# Changes to a minibinder against a Zarconia navalis protein

The target was the peptide ABC transporter substrate-binding protein from Zarconia navalis, possibly a single domain of it.

Target sequence: MLKNPMFQSNSNEPNPATPAQMRSNGDREAVKIMVVGSPTAVTKIIHTLYRLGFAEVTAWSPPIPTAIPGEVMRVFVRRVSVDGNSQ

Starting binder sequence: SERQIEIAIEYVRYMLRLLRALGYAELEDIRIVEDENGNPILELVGRSANRSYSVEIYFYYDEDEDRDTLSVAFYLDGGTRIYIVVSAENDQ

The predicted pose of the binder on its target:
Amino acid sequence: MLKNPMFQSNSNEPNPATPAQMRSNGDREAVKIMVVGSPTAVTKIIHTLYRLGFAEVTAWSPPIPTAIPGEVMRVFVRRVSVDGNSQ
Amino acid sequence: SERQIEIAIEYVRYMLRLLRALGYAELEDIRIVEDENGNPILELVGRSANRSYSVEIYFYYDEDEDRDTLSVAFYLDGGTRIYIVVSAENDQ
């Protein structure tokens, strides 16, 4: 699971989390949709979703190769407002 | 959380429309509800599809992002997959 910068130091902690948990601002929910498959299959799905009124084709990331040759992923992200609290 | 489930259902409904447009299913609706212990279960409404697709759901807490996470995965023909991931901060 070694990434490029493994941080070879004995430190197992990056700096303590910034005070992000104390912030009361910003999006609290996010929806991510990932479509994975052959380029043809992924394109078909995204274009069909466009025809159904879900999202513009350009709202998705460019194709991202996966670890499997010939396979790509495209990602859609939408943030959900918290003003509609569960109450 | 219930909020995540409500959000996920909206997007799952779009996926059901997609599947019908692709010729996969006659399933009319799908709901994600909680059992008595709070575990997510998948409830199918209408005729179930019996062709090459399946749906799985996962609830977990992402400690790195400090978020409760709900994931719904659709597995289609030819190794094609669609994931819906709803994440939200814990309301603690």

Every structure and outcome here reflects a computed view of the interface, not a laboratory measurement.

## Trial 1: Y to I at position 14, D to K at 66, D to N at 91

Y14, in the binder's first helix, lay against target F54, while neither aspartate held a contact. The predicted outcome for engagement of the target was no change, and the starting design was kept. I14 still met target F54, suggesting that an aromatic ring was dispensable in this setting.

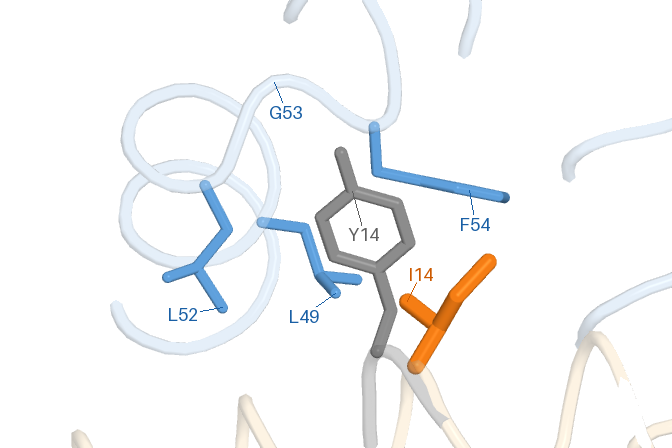
Y to I at position 14, with the old side chain gray, the new one orange, and target L49, L52, G53 and F54 blue. The close-ups each come from a single predicted structure, whose polar contacts are dashed; some don't hold up in repeat predictions, and the text doesn't count them.

## Trial 2: Y to T at position 14, D to N at 77, A to N at 88

Binder Y14 touched target F54, binder A88 touched target E29, and binder D77 had no steady partner. The variant was modelled as affinity-neutral and was set aside. In a shifted pose, even the small T14 reached target F54, while N88 only grazed target R28 and E29.

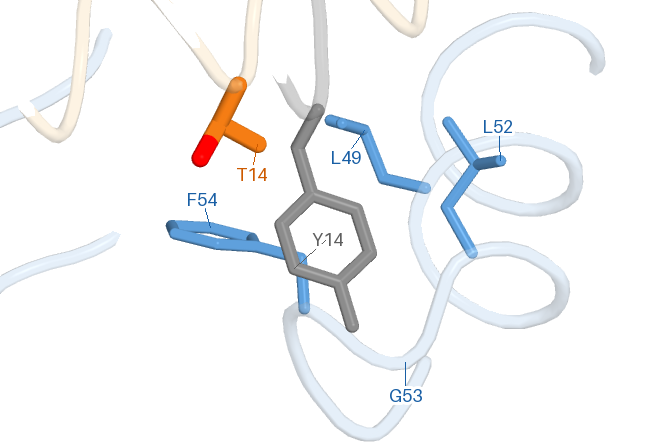
Y to T at position 14, beside target L49, L52, G53 and F54.

## Trial 3: T to L at position 80, R to V at 81, D to W at 91

R81, in the binder's fifth strand, lay against target V36, hydrogen-bonded to it backbone to backbone, and formed a salt bridge with target E71. Binder T80 brushed target V36, G37, A41 and I45, and binder D91 was free of the target. Predicted affinity fell sharply relative to the starting design, which was retained.

The binder moved, leaving V81 skimming target G37, S38 and A41, and L80 and W91 without partners. Hydrogen bonds from binder Y11 to target R78 and from binder E89 to target R28 also went. Losing the arginine plausibly loosened the strand pairing, though that change was not tested alone.

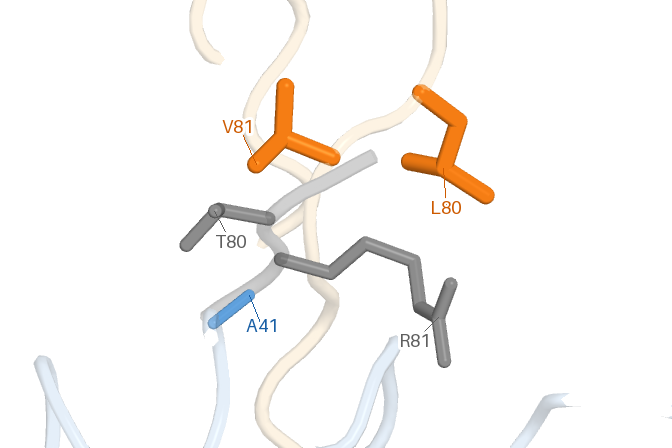
R to V at position 81 and T to L at 80, near target A41, with the old binder laid onto the new pose.

## Trial 4: D to N at position 91

Binder D91 sat in a loop with no lasting target contact. Removing its charge made no appreciable difference to predicted engagement, and the change was not kept. N91 found no partner either.

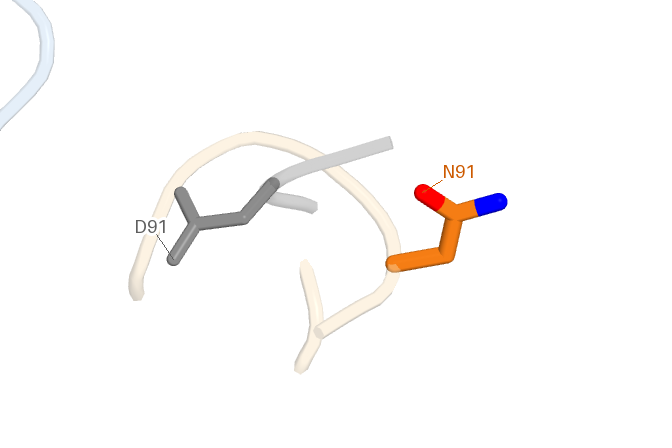
D to N at position 91, with the old binder overlaid on the new pose and no target residue close enough to draw.

## Trial 5: Y to F at position 83

Y83, in the binder's fifth strand, paired with the backbone of target M34 and rested on M34 and V36. The variant was computed to be affinity-neutral, so tyrosine stayed. F83 preserved those contacts, implying that the hydroxyl contributed little.

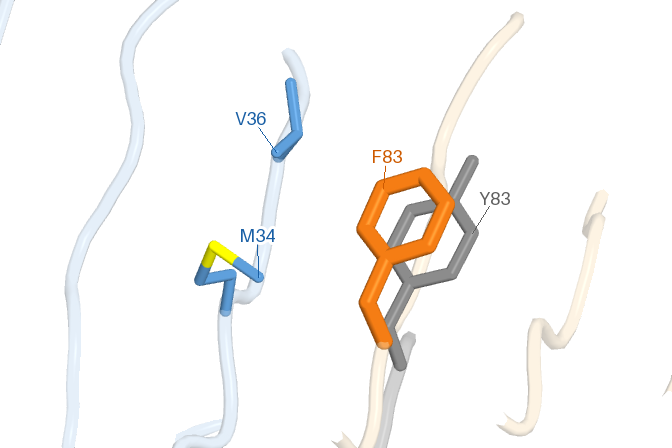
Y to F at position 83, with target M34 and V36.

## Trial 6: L to A at position 18

L18, in the binder's first helix, pressed against I45, T48 and L49 of the target helix. Predicted affinity increased, and this became the best design so far.

A18 still touched target T48 and L49. The pose shifted, bringing binder L22 onto target I45 and T48, while binder A88 left target E29. The leucine may have propped the helices apart, whereas alanine, small and comfortable in a helix, let them settle together.

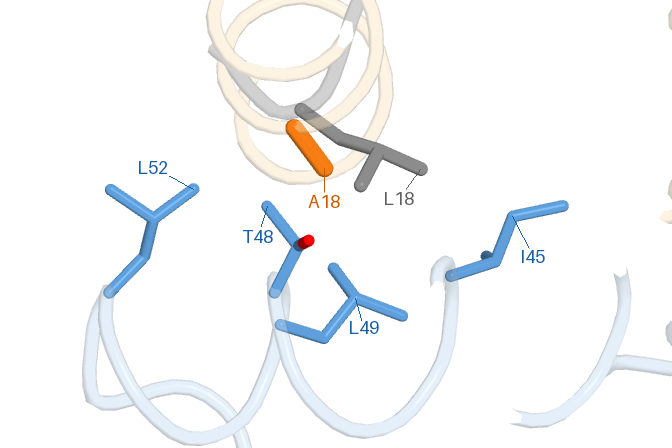
L to A at position 18, with target I45, T48, L49 and L52.

## Trial 7: S to E at position 71, Y to F at 75, D to N at 91

None of these binder residues, in the fourth strand and a loop, steadily touched the target. Modelled engagement was about level with the best design so far, which stood. The pose moved and N91 brushed target N25 and G26, but binder E71 and F75 stayed out of the interface.

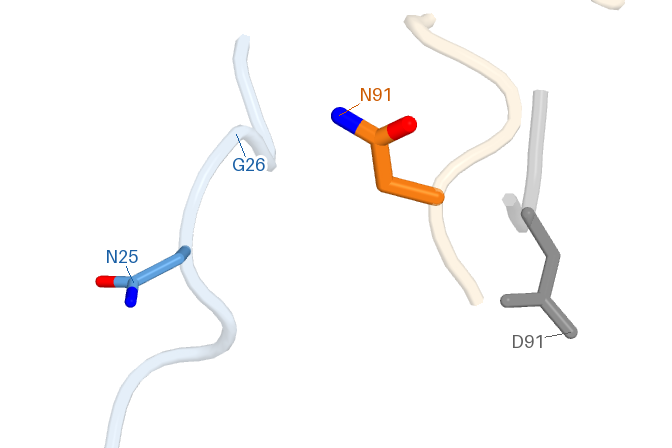
D to N at position 91, near target N25 and G26, with the old binder superposed on the new pose.

## Trial 8: D to N at position 91

The unengaged binder D91 was changed alone again, now in the A18 design. The variant was neutral for predicted affinity and was dropped. N91 came just within reach of target D27, apparently too lightly to matter.

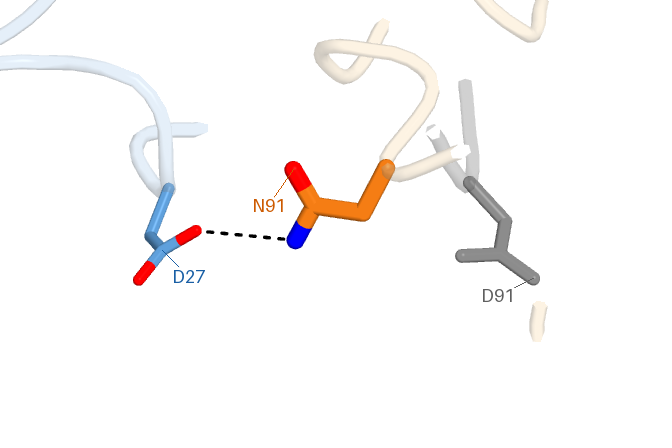
D to N at position 91, beside target D27.

## Trial 9: Y to M at position 83

Binder Y83 covered target M34 and V36. Computed affinity was maintained, and the best design so far stood. M83 lost target V36 but kept both the packing and the backbone bond with M34, which may have been the more important partner.

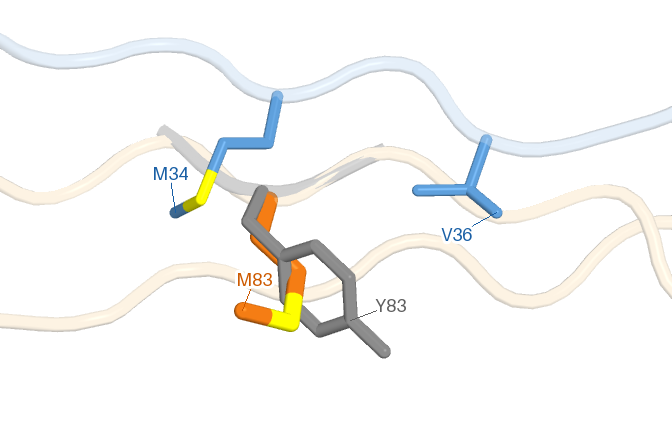
Y to M at position 83, with target M34 and V36.

## Trial 10: E to D at position 89

E89, at the end of the binder's fifth strand, by now only grazed target R28. Shortening it left predicted engagement unchanged, and it was not adopted. In a shifted pose, D89 lay against target D27 and bonded to its backbone, while binder Y83 lost target V36, perhaps an even trade.

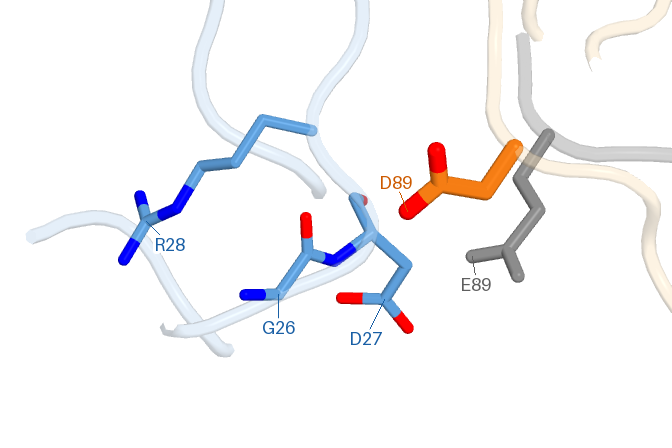
E to D at position 89, near target G26, D27 and R28, with the old binder laid onto the new pose.

## Trial 11: R to Y at position 3, V to W at 86, S to N at 87

Binder R3 touched target E29 and V82 and hydrogen-bonded to the backbone of S81 and V82. Binder V86 skimmed target A30 and V31, and binder S87 paired with the A30 backbone. The variant was modelled as affinity-neutral and was not carried forward.

As the pose shifted, W86 settled on target V31, but Y3 and N87 made only glancing contact. Binder I7 exchanged target E29 for V31 and R78, binder Y11 gained target F76, and binder R67 lost its bond to the target R28 backbone. Added packing may have offset the lost hydrogen bonds.

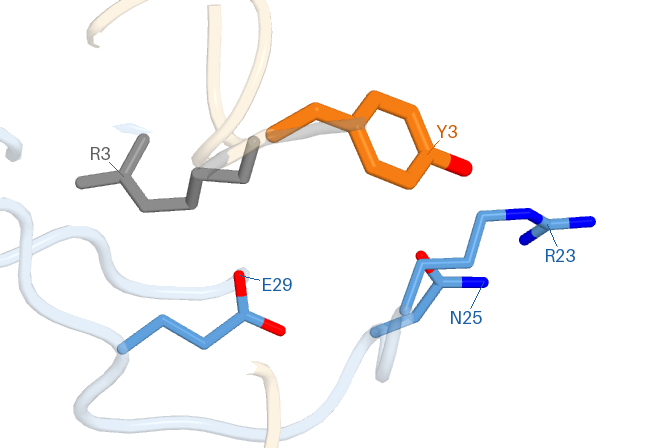
R to Y at position 3, near target R23, N25 and E29, with the old binder overlaid on the new pose.

## Trial 12: E to T at position 89

Binder E89 had only its marginal contact with target R28. Expected affinity held steady, so glutamate remained. T89 touched target G26 and bonded to its backbone, and binder A88 regained target E29. This target loop may be too flexible to reward such contacts.

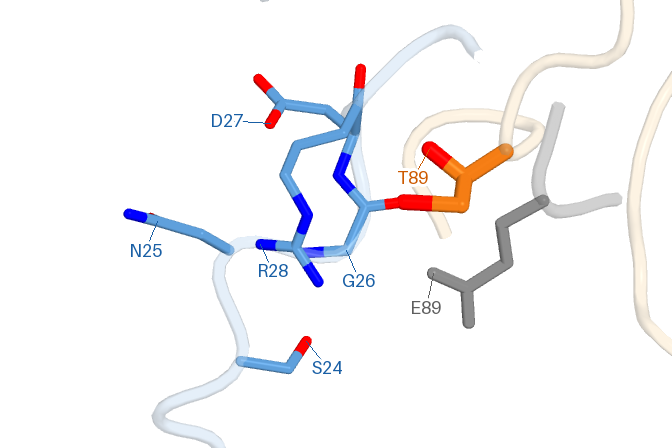
E to T at position 89, with target S24 through R28.

## Trial 13: L to P at position 27, Y to F at 75, D to N at 91

Binder L27 and D91 lay in loops and Y75 in the fourth strand, all without steady target contact. The predicted outcome was an improvement, and all three changes joined A18 in the best design so far.

The pose shifted, but the new residues were equally unengaged, so contacts did not explain the gain. Proline might have stiffened its loop, and the other two changes had been part of a neutral variant in trial 7, but proline was never isolated.

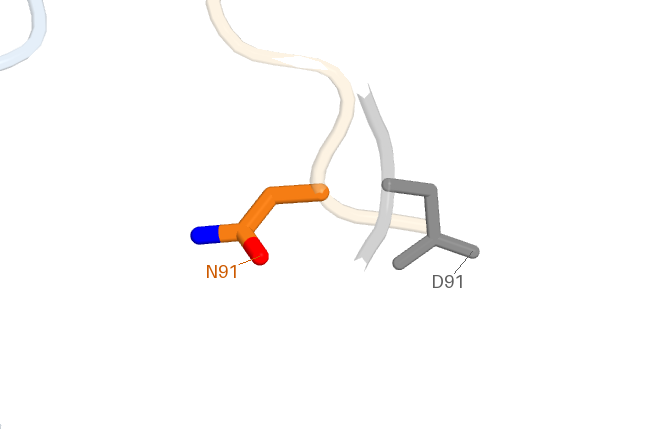
D to N at position 91, with no target residue near enough to draw.

## Trial 14: Y to I at position 14

Binder Y14 still rested on target F54. The change was predicted to reduce affinity and was discarded. I14 kept that contact, but the binder moved: its A18 left target T48, its I84 left target I33, and its R67 lost the bond to target R28.

Isoleucine and threonine had been tolerated here earlier, alongside other changes and with binder L18 present. The tyrosine's bulk may have mattered more once that helical neighbour was small.

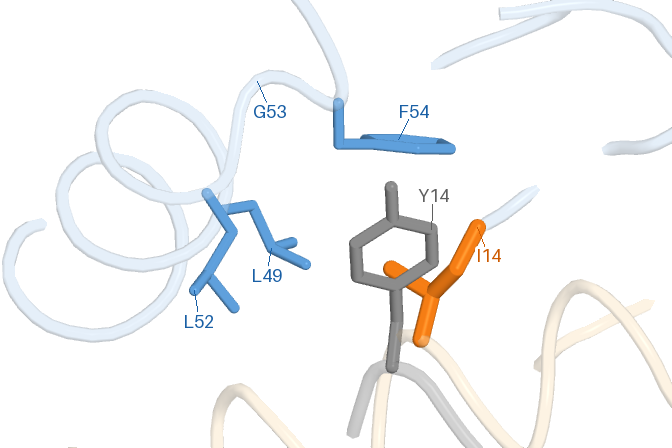
Y to I at position 14, beside target L49, L52, G53 and F54.

## Trial 15: A to E at position 21, N to D at 37, S to E at 87

Binder A21 brushed target T48, binder S87 paired with the target A30 backbone, and binder N37 had no steady partner. Predicted affinity was maintained, and the changes were not kept.

E21 lay on target T48 and L52 and formed a salt bridge with R51. E87 retained the backbone bond and added packing and a salt bridge with target K32, while binder R67 lost its bond to target R28. Exposed salt bridges often yield little, or their benefit may have been cancelled by the change at 37.

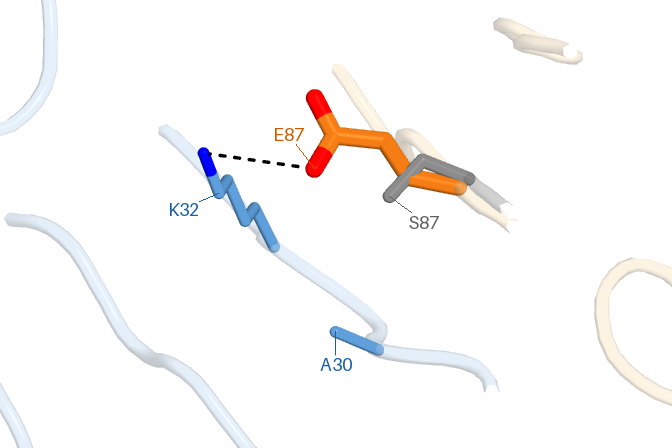
S to E at position 87, near target A30 and K32, with the old binder superposed on the new pose.

## Trial 16: N to D at position 37

N37 occupied a binder loop without lasting target contact. The computed outcome was a loss of engagement, so asparagine stayed. D37 made no steady contact either, yet hydrogen bonds from binder Y11 to target R78 and from binder R67 to target R28 disappeared. The effect was presumably indirect, and the new glutamates may have masked it in trial 15.

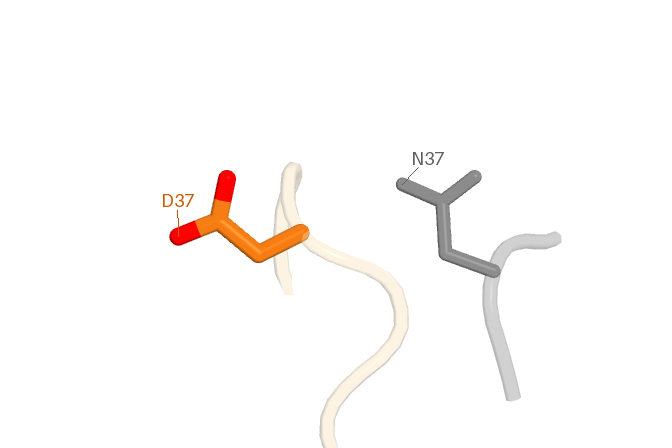
N to D at position 37, with the old binder laid onto the new pose and no target residue within drawing range.

## Trial 17: R to K at position 3, R to V at 67, I to E at 82

Binder R3 formed a salt bridge with target E29, touched V82 and bonded to the S81 backbone. Binder R67 bonded to the target R28 backbone, and binder I82 nestled against target V35 and I45. Predicted affinity dropped steeply, and the variant was rejected.

The binder took a different pose, with K3 on target V80, V67 on target R28 and E29, and E82 disengaged. Placing a charge against a hydrophobic patch was a likely cause, though losing either arginine could have contributed.

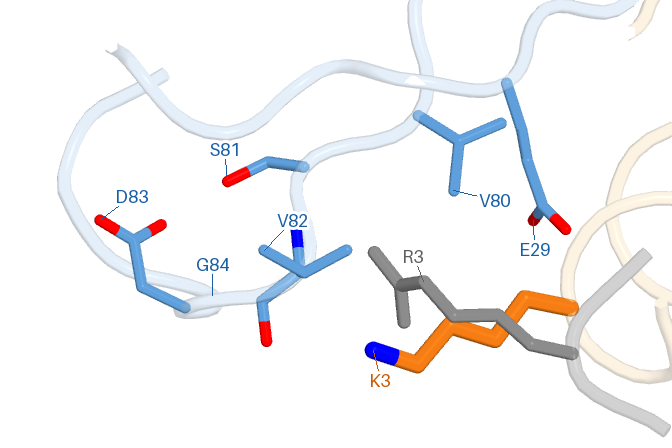
R to K at position 3, with target E29 and V80 through G84.

## The final design and what the predictions favored

The best design overall came from trial 13 and was predicted to bind far better than the start. It carried L to A at position 18, L to P at 27, Y to F at 75 and D to N at 91, and its interface was modelled with confidence.

Final sequence: SERQIEIAIEYVRYMLRALRALGYAEPEDIRIVEDENGNPILELVGRSANRSYSVEIYFYYDEDEDRDTLSVAFFLDGGTRIYIVVSAENNQ

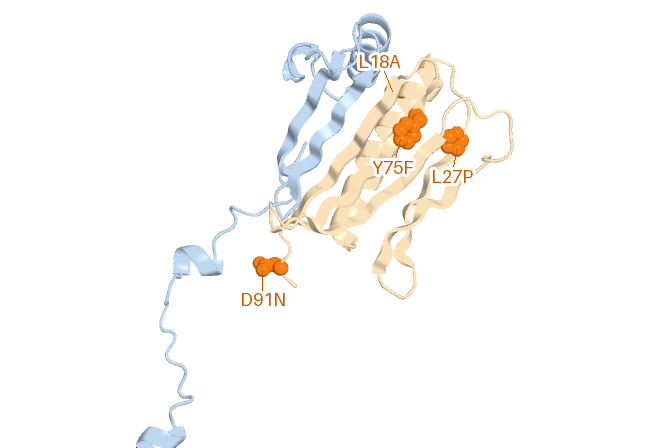
The whole final complex, with the target pale blue, the binder pale orange and side chains that differ from the start as orange spheres.

The predictions favored a binder strand whose R81, Y83, V85 and S87 paired through the backbone with target V36, M34, K32 and A30. Along it, R81 reached target E71, and hydrophobic I82 and I84 covered target V35, I45 and I33. Binder position 83 accepted tyrosine, phenylalanine or methionine.

In the binder's helix, the favored arrangement had a small residue at 18 against target T48 and L49, flanked by hydrophobic M15 and L22. Binder Y11 and Y14 lay on target F54, with Y11 also bonding to target R78. Binder R3 and I7 held target E29 and the V80 to V82 stretch, while R67, from the binder's fourth strand, bonded to the target R28 backbone.

The predictions argued against isoleucine at binder position 14 in the final setting and against aspartate alone at 37. The largest predicted losses came from combinations that removed binder R81 or put a charge at 82, and extra contacts with the target loop around G26 and D27 brought no clear gain.